# Nanobody mutations against a helicase-associated domain-containing protein from Nakamurella alba

Target sequence: MEHGFRPDDQRWTSQLERLVQHVKVHGLPPSTSVGTSADERRLGYWLSTQRREERLGTLADDRRARLDEAVPTWRRHRPIWS

Starting nanobody (both chains are numbered sequentially): QVQLVESGGGSVQAGGSLRLSCAASGQISSFNIMGWFRQAPGKEREGVAALRVADGYTYYADSVKGRFTVSLDNAKNTVYLQMNSLKPEDTALYYCAAKKPRWVGGRLISDEIYWGQGTQVTVSA

A model of the two together, with the target as the first chain:
Amino acid sequence: MEHGFRPDDQRWTSQLERLVQHVKVHGLPPSTSVGTSADERRLGYWLSTQRREERLGTLADDRRARLDEAVPTWRRHRPIWS
Amino acid sequence: QVQLVESGGGSVQAGGSLRLSCAASGQISSFNIMGWFRQAPGKEREGVAALRVADGYTYYADSVKGRFTVSLDNAKNTVYLQMNSLKPEDTALYYCAAKKPRWVGGRLISDEIYWGQGTQVTVSA
Repeated sequence: MEHGFRPDDQRWTSQLERLVQHVKVHGLPPSTSVGTSADERRLGYWLSTQRREERLGTLADDRRARLDEAVPTWRRHRPIWS
Repeated sequence: QVQLVESGGGSVQAGGSLRLSCAASGQISSFNIMGWFRQAPGKEREGVAALRVADGYTYYADSVKGRFTVSLDNAKNTVYLQMNSLKPEDTALYYCAAKKPRWVGGRLISDEIYWGQGTQVTVSA
């Protein structure tokens, strides 16, 4: 199924695309710091949720695969210079 | 080839100020992060300050917060480090650095990091 049947698949895909664009532009994961925009903070919380689901074993296999392909370092905080 | 050239280093007494400049030979819009490192003799190189080129959001080491300010002049392709209230422990060789992601086929391969040659800052008691 190209689009899937889960009710939030379109919203999830939109957030993945925003994550890719954010990393392309800034070279870092989105921050949850109050010093960044509200949009960036929401994206940061979304990413934290994906990481938590991976740790708990509840992240769907197809979503994990898409994250791995698009943003291979998504599981870890990236230091500013590495 | 991108080159980063630092200037503005020198000697100053504690409490003084210096402004470092880092001129880039290429367009800085191709970088996502620019900033400054320092290395004192016998110590590891440490990050001092950085900014995100796209929006100017800044990062500082705790030891320099409130004293140092990193800024960007897009028109001059130049990043600055304003250093106020200097202390002897700020004595170091200061390097400009710039980072951009390397993408191949939509995949992040690695970050490319470019370094300047360094400019010496010496703070006497």

All structures and binding outcomes here are computational predictions, and none has been measured.

## Round 1: R52I

Binder R52, in CDR2, packs against target H26 and forms a salt bridge with target E40. With isoleucine here, the design ranks far worse and has no reliable pose. A short, branched hydrocarbon probably cannot replace arginine's reach and polar tip.

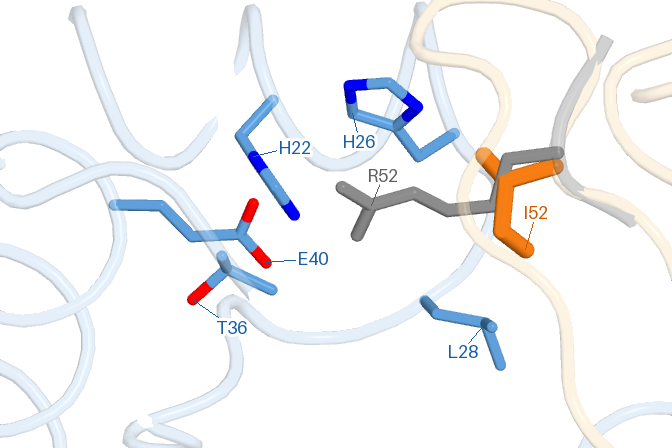
R52I overlaid on the earlier pose near target H26 and E40, with the old side chain gray, the new one orange and target residues blue. In every panel, a dashed line is a polar contact in that particular model; the text follows the consensus of the predictions, so the two can differ.

## Round 2: R52G

Glycine replaces the same binder arginine, removing the side chain that meets target H26 and E40. The variant ranks far worse, and its placement is uncertain. Glycine can make neither side-chain contact and may also loosen the loop.

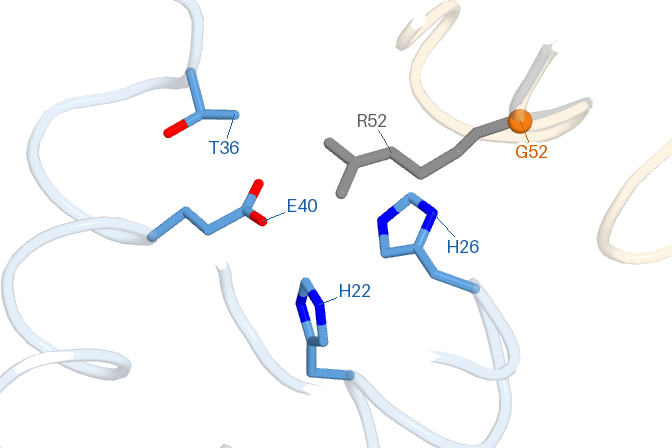
R52G overlaid on the earlier pose, near target H26 and E40.

## Round 3: P101A

Binder P101, in CDR3, has no consistent contact with the target. Alanine ranks better, and P101A is carried forward. A101 makes no consistent contact either, so the contacts do not explain the gain. Releasing proline's backbone constraint may help the loop settle.

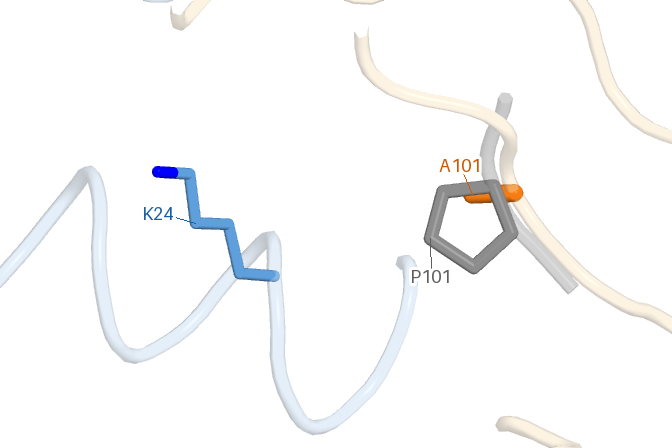
P101A, shown with target K24.

## Round 4: R52S

On the P101A design, serine replaces binder R52, the partner of target H26 and E40. The result ranks far worse, with no dependable pose. Serine is polar, but probably too short to span the gap that arginine fills.

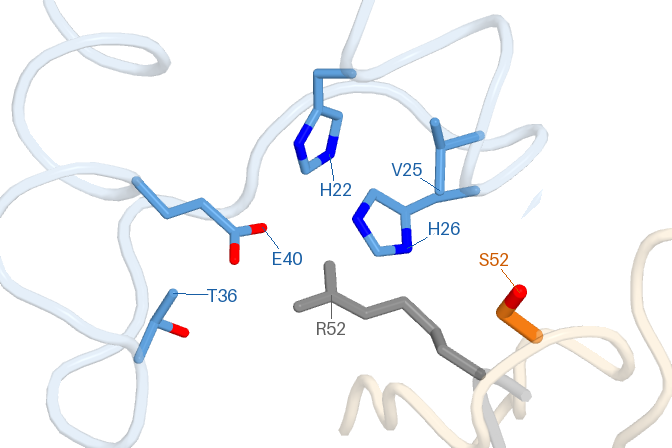
R52S, shown with target H22, H26 and E40.

## Round 5: K99M

Binder K99, in CDR3, hydrogen-bonds to the backbone of target G27 and I80 and packs against target W81, although it lies near the like charge of target R78. Methionine ranks far worse and leaves the binding mode unresolved. It has a similar shape but no amino group, suggesting that the hydrogen bonds outweigh any repulsion.

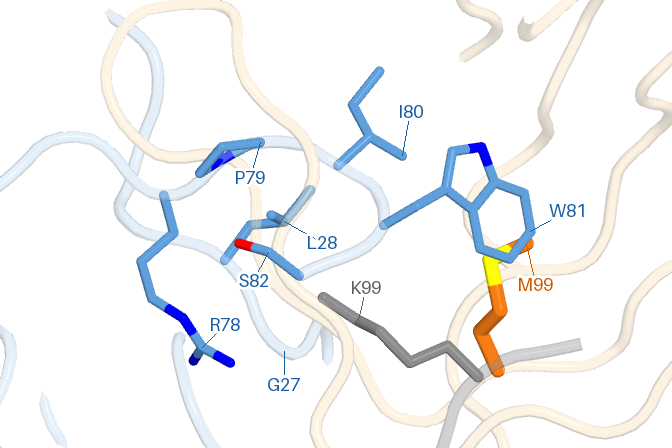
K99M overlaid on the earlier pose, near target G27, R78, I80 and W81.

## Round 6: G35T

Binder G35, in CDR1, only grazes target W81. Threonine ranks about the same and is not kept. T35 packs against W81, and binder Y57 gains a hydrogen bond to target S33. However, binder I33 and A97 lose their W81 contacts, and binder K99 loses its bond to target G27. The gains and losses appear to cancel.

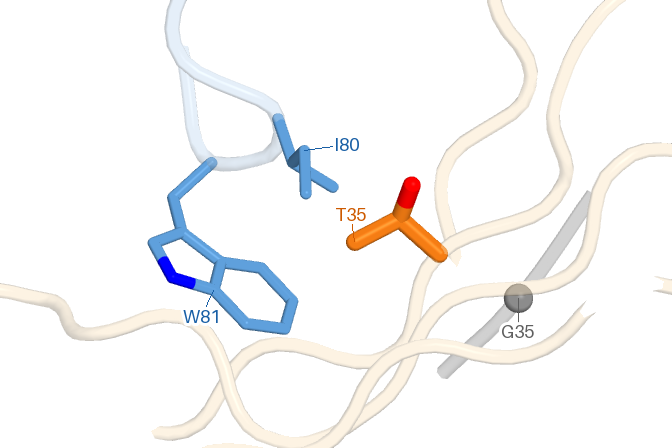
G35T, shown with target I80 and W81.

## Round 7: R52Y

Tyrosine takes the place of binder R52 beside target H26 and E40. This design ranks far worse than the best design so far, and no trustworthy pose emerges. Aromatic bulk and a hydroxyl seem a poor substitute for arginine's flexible chain and guanidinium group.

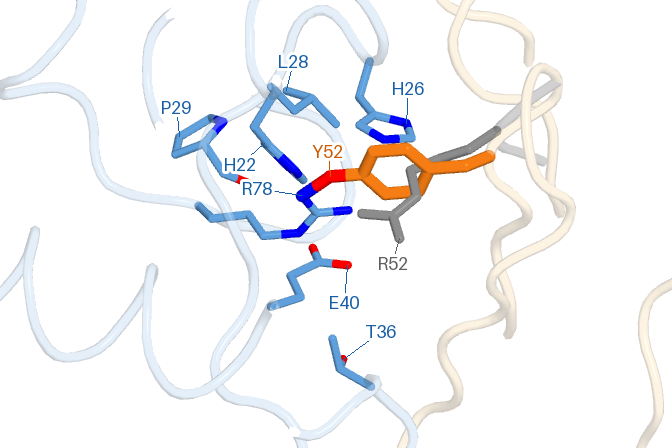
R52Y, shown with target H26, L28 and E40.

## Round 8: R52D

This mutation reverses the charge of binder R52, which pairs with target E40 and rests on target H26. Aspartate ranks far worse, with no clear docking position. Besides losing arginine's reach, it would add a second binder acid, alongside D55, near E40.

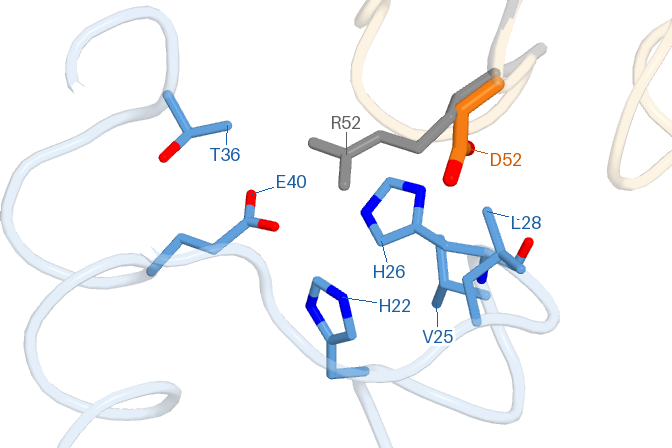
R52D overlaid on the earlier pose, near target H26 and E40.

## Round 9: Y57T

Binder Y57, in CDR2, lies against the target loop residues G35 and T36. Changing it to threonine gives a design that ranks worse. T57 makes no lasting target contact, probably because it is too small to cover the surface that the ring reaches.

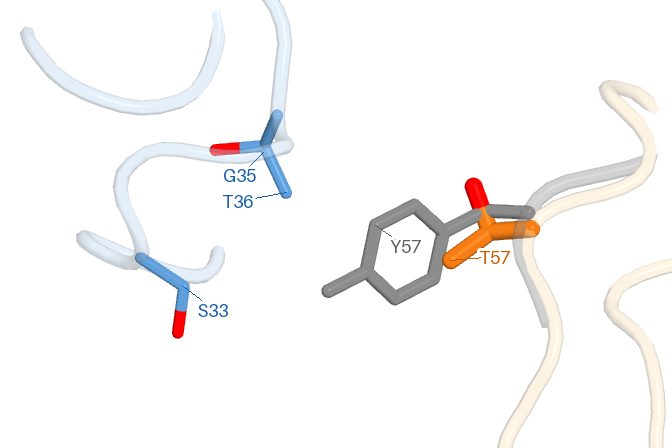
Y57T, shown with target S33, G35 and T36.

## Round 10: R52K

Lysine keeps the positive charge of binder R52, which contacts target H26 and E40. The variant ranks far worse. K52 retains both the H26 packing and the E40 salt bridge, and adds packing against target L28, so the contacts do not account for the drop. Charge alone appears insufficient, and arginine's longer reach and flat guanidinium may be what this site needs.

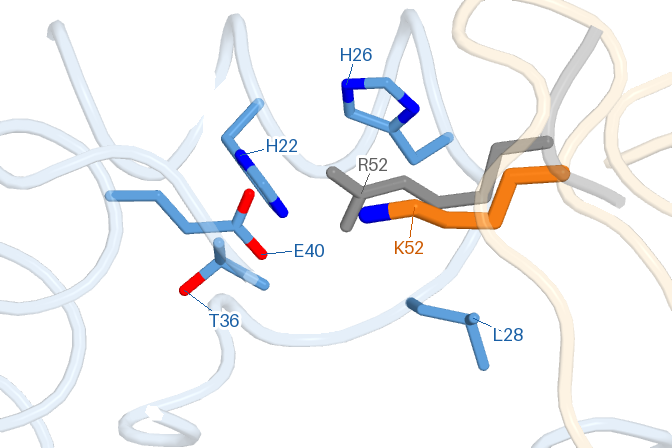
R52K, shown with target H26, L28 and E40.

## Round 11: I113M

Binder I113, in CDR3, makes only marginal contact with target W81. With methionine, the design ranks worse. M113 has no stable target contact, and binder K99 loses its bond to target I80 and its packing on W81 while moving away from target R78. Binder Y57, W103 and D111 gain contacts with target S33, V20 and R76, respectively, but these apparently do not offset the disturbance around K99.

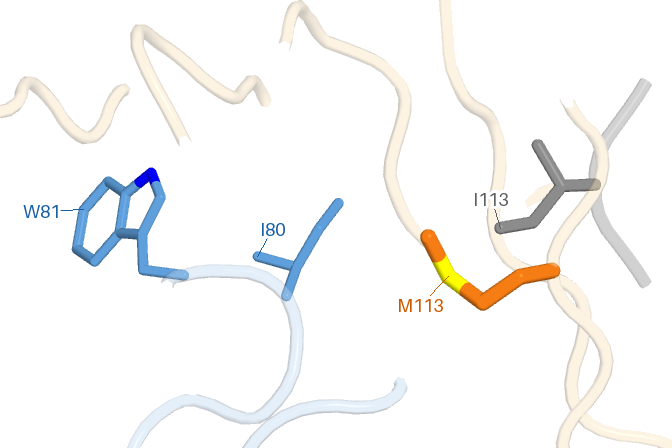
I113M, shown with target I80 and W81.

## Round 12: Y57D

Aspartate replaces the binder tyrosine that covers target G35 and T36. It ranks far worse, and the complex cannot be modelled with confidence. Like threonine, it lacks the ring, and placing a charge against this uncharged patch may add a further cost.

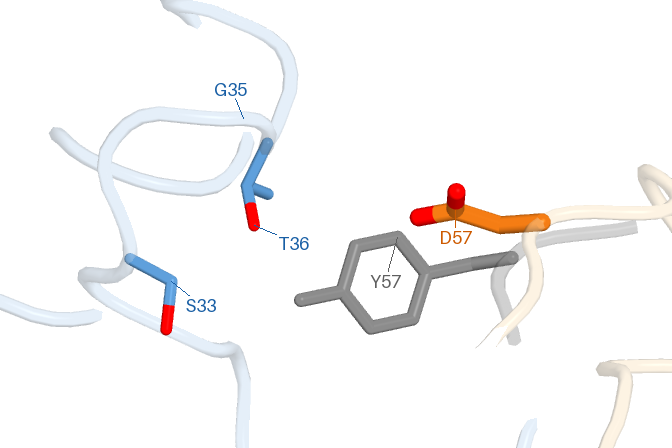
Y57D, shown with target S33, G35 and T36.

## Round 13: Y59F

Binder Y59, in CDR2, packs against target L28 and I80. Phenylalanine leaves the ranking essentially unchanged, and tyrosine stays. F59 keeps both contacts, suggesting that the ring does the work against these hydrophobic residues and the hydroxyl adds little.

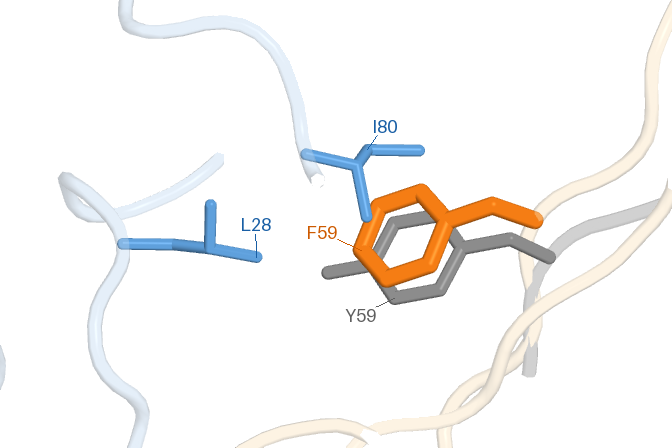
Y59F, shown with target L28 and I80.

## Round 14: D55E

Binder D55, in CDR2, touches target H26 and sits near the like charge of target E40. Lengthening it to glutamate produces a design that ranks far worse. E55 keeps the packing, gains a hydrogen bond to H26 and remains near E40. These contacts do not explain the loss, though the longer acid might repel E40 more or disturb binder R52.

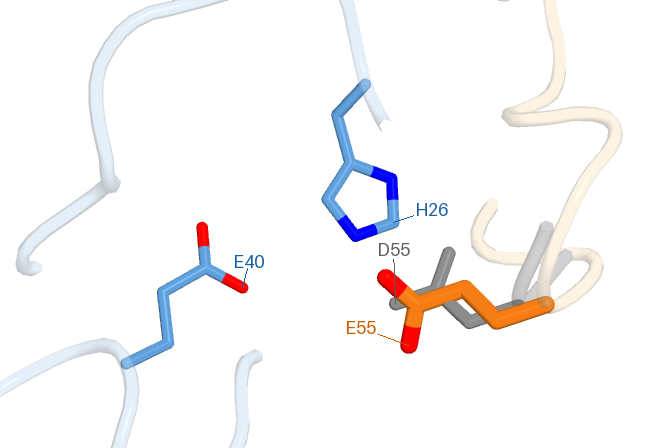
D55E, shown with target H26 and E40.

## Round 15: D111Y

Binder D111, in CDR3, forms a salt bridge with target R78. Tyrosine ranks better, and D111Y joins P101A in the best design so far. Y111 gives up the salt bridge and packs against target G27 and S82. Binder K99 gains a hydrogen bond to the S82 backbone and no longer lies close to R78. Binder W103 reaches target V20, and binder L108 forms a backbone-to-backbone hydrogen bond with target A70. The ring probably helps seat CDR3 more fully.

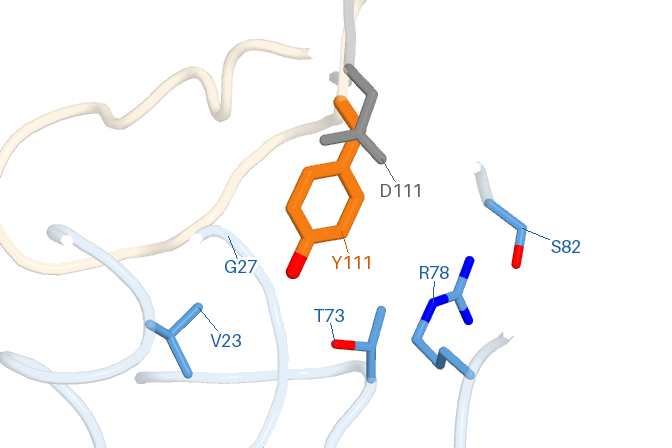
D111Y, shown with target G27, R78 and S82.

## Round 16: Y111H

Histidine replaces binder Y111, which rests on target G27 and S82. It ranks worse than tyrosine. H111 keeps both contacts and adds a hydrogen bond to target R78, so no lost contact explains the result. Its smaller, more polar ring may fill the site less well.

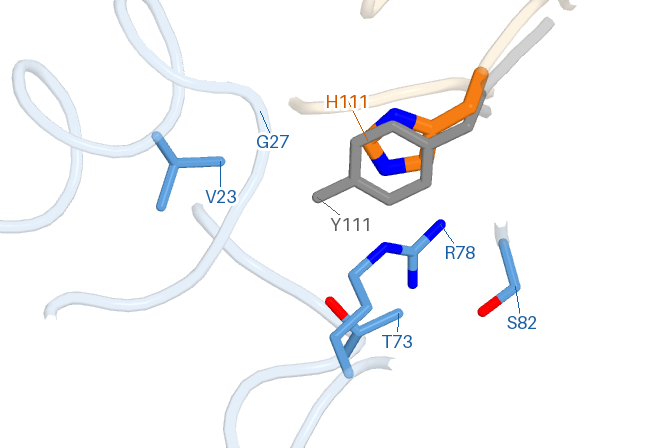
Y111H, shown with target G27, R78 and S82.

## Round 17: Y59L

Leucine replaces the ring of binder Y59 against target L28 and I80. The design ranks far worse. L59 scarcely reaches either residue, binder K99 loses its bonds to target I80 and S82, and binder I113 loses its packing on target W81. Binder R52 and L108 gain packing on target L28 and P72, respectively. Since phenylalanine is tolerated, the site seems to need an aromatic ring's size and shape as well as hydrophobicity.

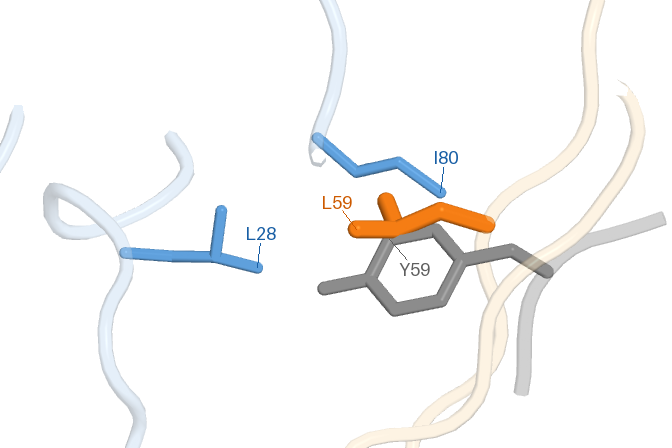
Y59L, shown with target L28 and I80.

## Round 18: Y111T

Binder Y111, in contact with target G27 and S82, becomes threonine. This variant ranks worse than the best design so far. T111 touches only S82, binder R107 loses its packing on target E69, and binder L108 loses its bond to target A70. The small side chain probably supports CDR3 less well.

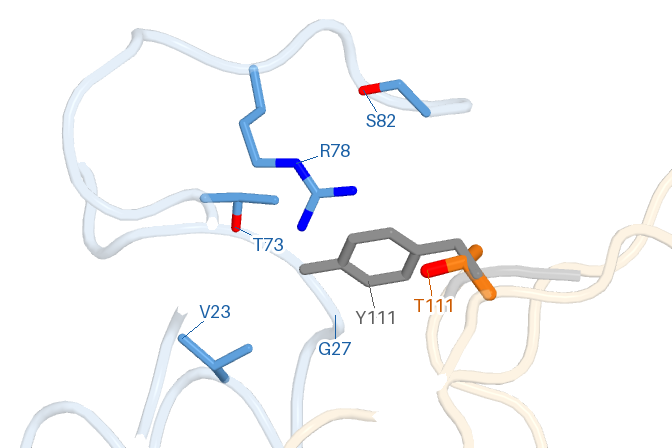
Y111T, shown with target G27, R78 and S82.

## Round 19: Y111I

Isoleucine puts a branched hydrocarbon where binder Y111 meets target G27 and S82. The mutation ranks worse. I111 keeps S82 but misses G27, suggesting that hydrophobicity cannot replace tyrosine's broad, flat ring.

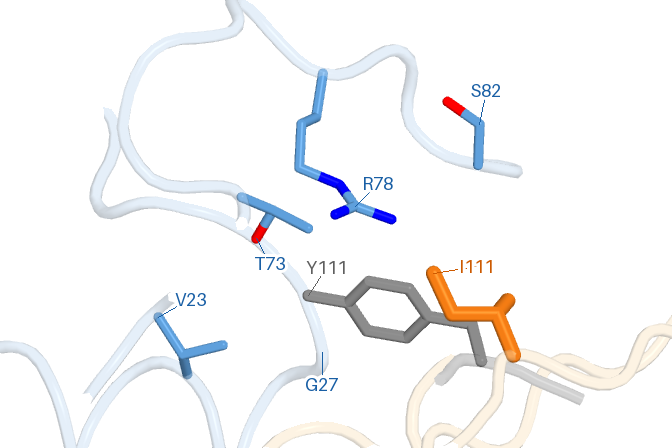
Y111I, shown with target G27, R78 and S82.

## Final design and target preferences

The best design overall carries P101A and D111Y. It ranks far better than the starting nanobody, and its interface is predicted with confidence.

Final sequence: QVQLVESGGGSVQAGGSLRLSCAASGQISSFNIMGWFRQAPGKEREGVAALRVADGYTYYADSVKGRFTVSLDNAKNTVYLQMNSLKPEDTALYYCAAKKARWVGGRLISYEIYWGQGTQVTVSA

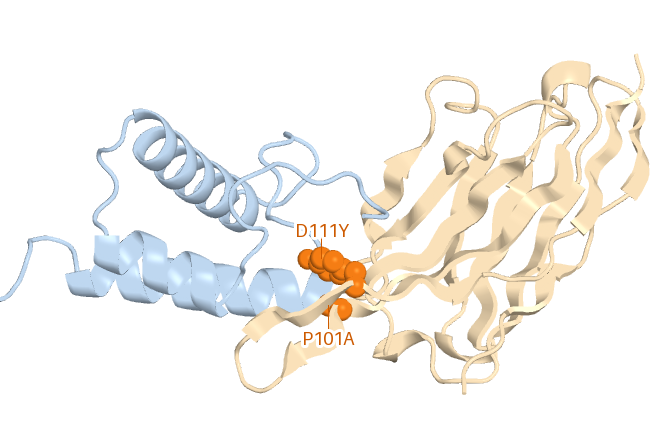
The final complex, with the target pale blue, the binder pale orange and the side chains that differ from the start as orange spheres.

In the model, target W81 is surrounded by binder I33, F37, A50, A97, K99 and I113. Binder N32 and W103 engage the target helix spanning V20 to H26, while binder R107 and L108 meet target E69 and A70. Of these binder residues, only K99 and I113 are mutated in any round, and both rank above their methionine replacements.

The predictions favor arginine specifically at binder position 52, facing target H26 and E40, with the short aspartate at 55. They favor lysine at binder 99, where it can donate hydrogen bonds to the backbone of target G27, I80 and S82. Large aromatic rings are preferred at three binder positions: tyrosine at 57 against target G35 and T36, tyrosine or phenylalanine at 59 against target L28 and I80, and tyrosine at 111 against target G27 and S82. At binder 101, alanine is preferred to proline despite making no consistent contact.

The changes to avoid, by these predictions, are replacing binder R52 even with lysine, removing the amino group of binder K99, lengthening binder D55, and exchanging the three rings for smaller side chains. An added hydrogen bond or a retained salt bridge does not by itself ensure better predicted binding to this target.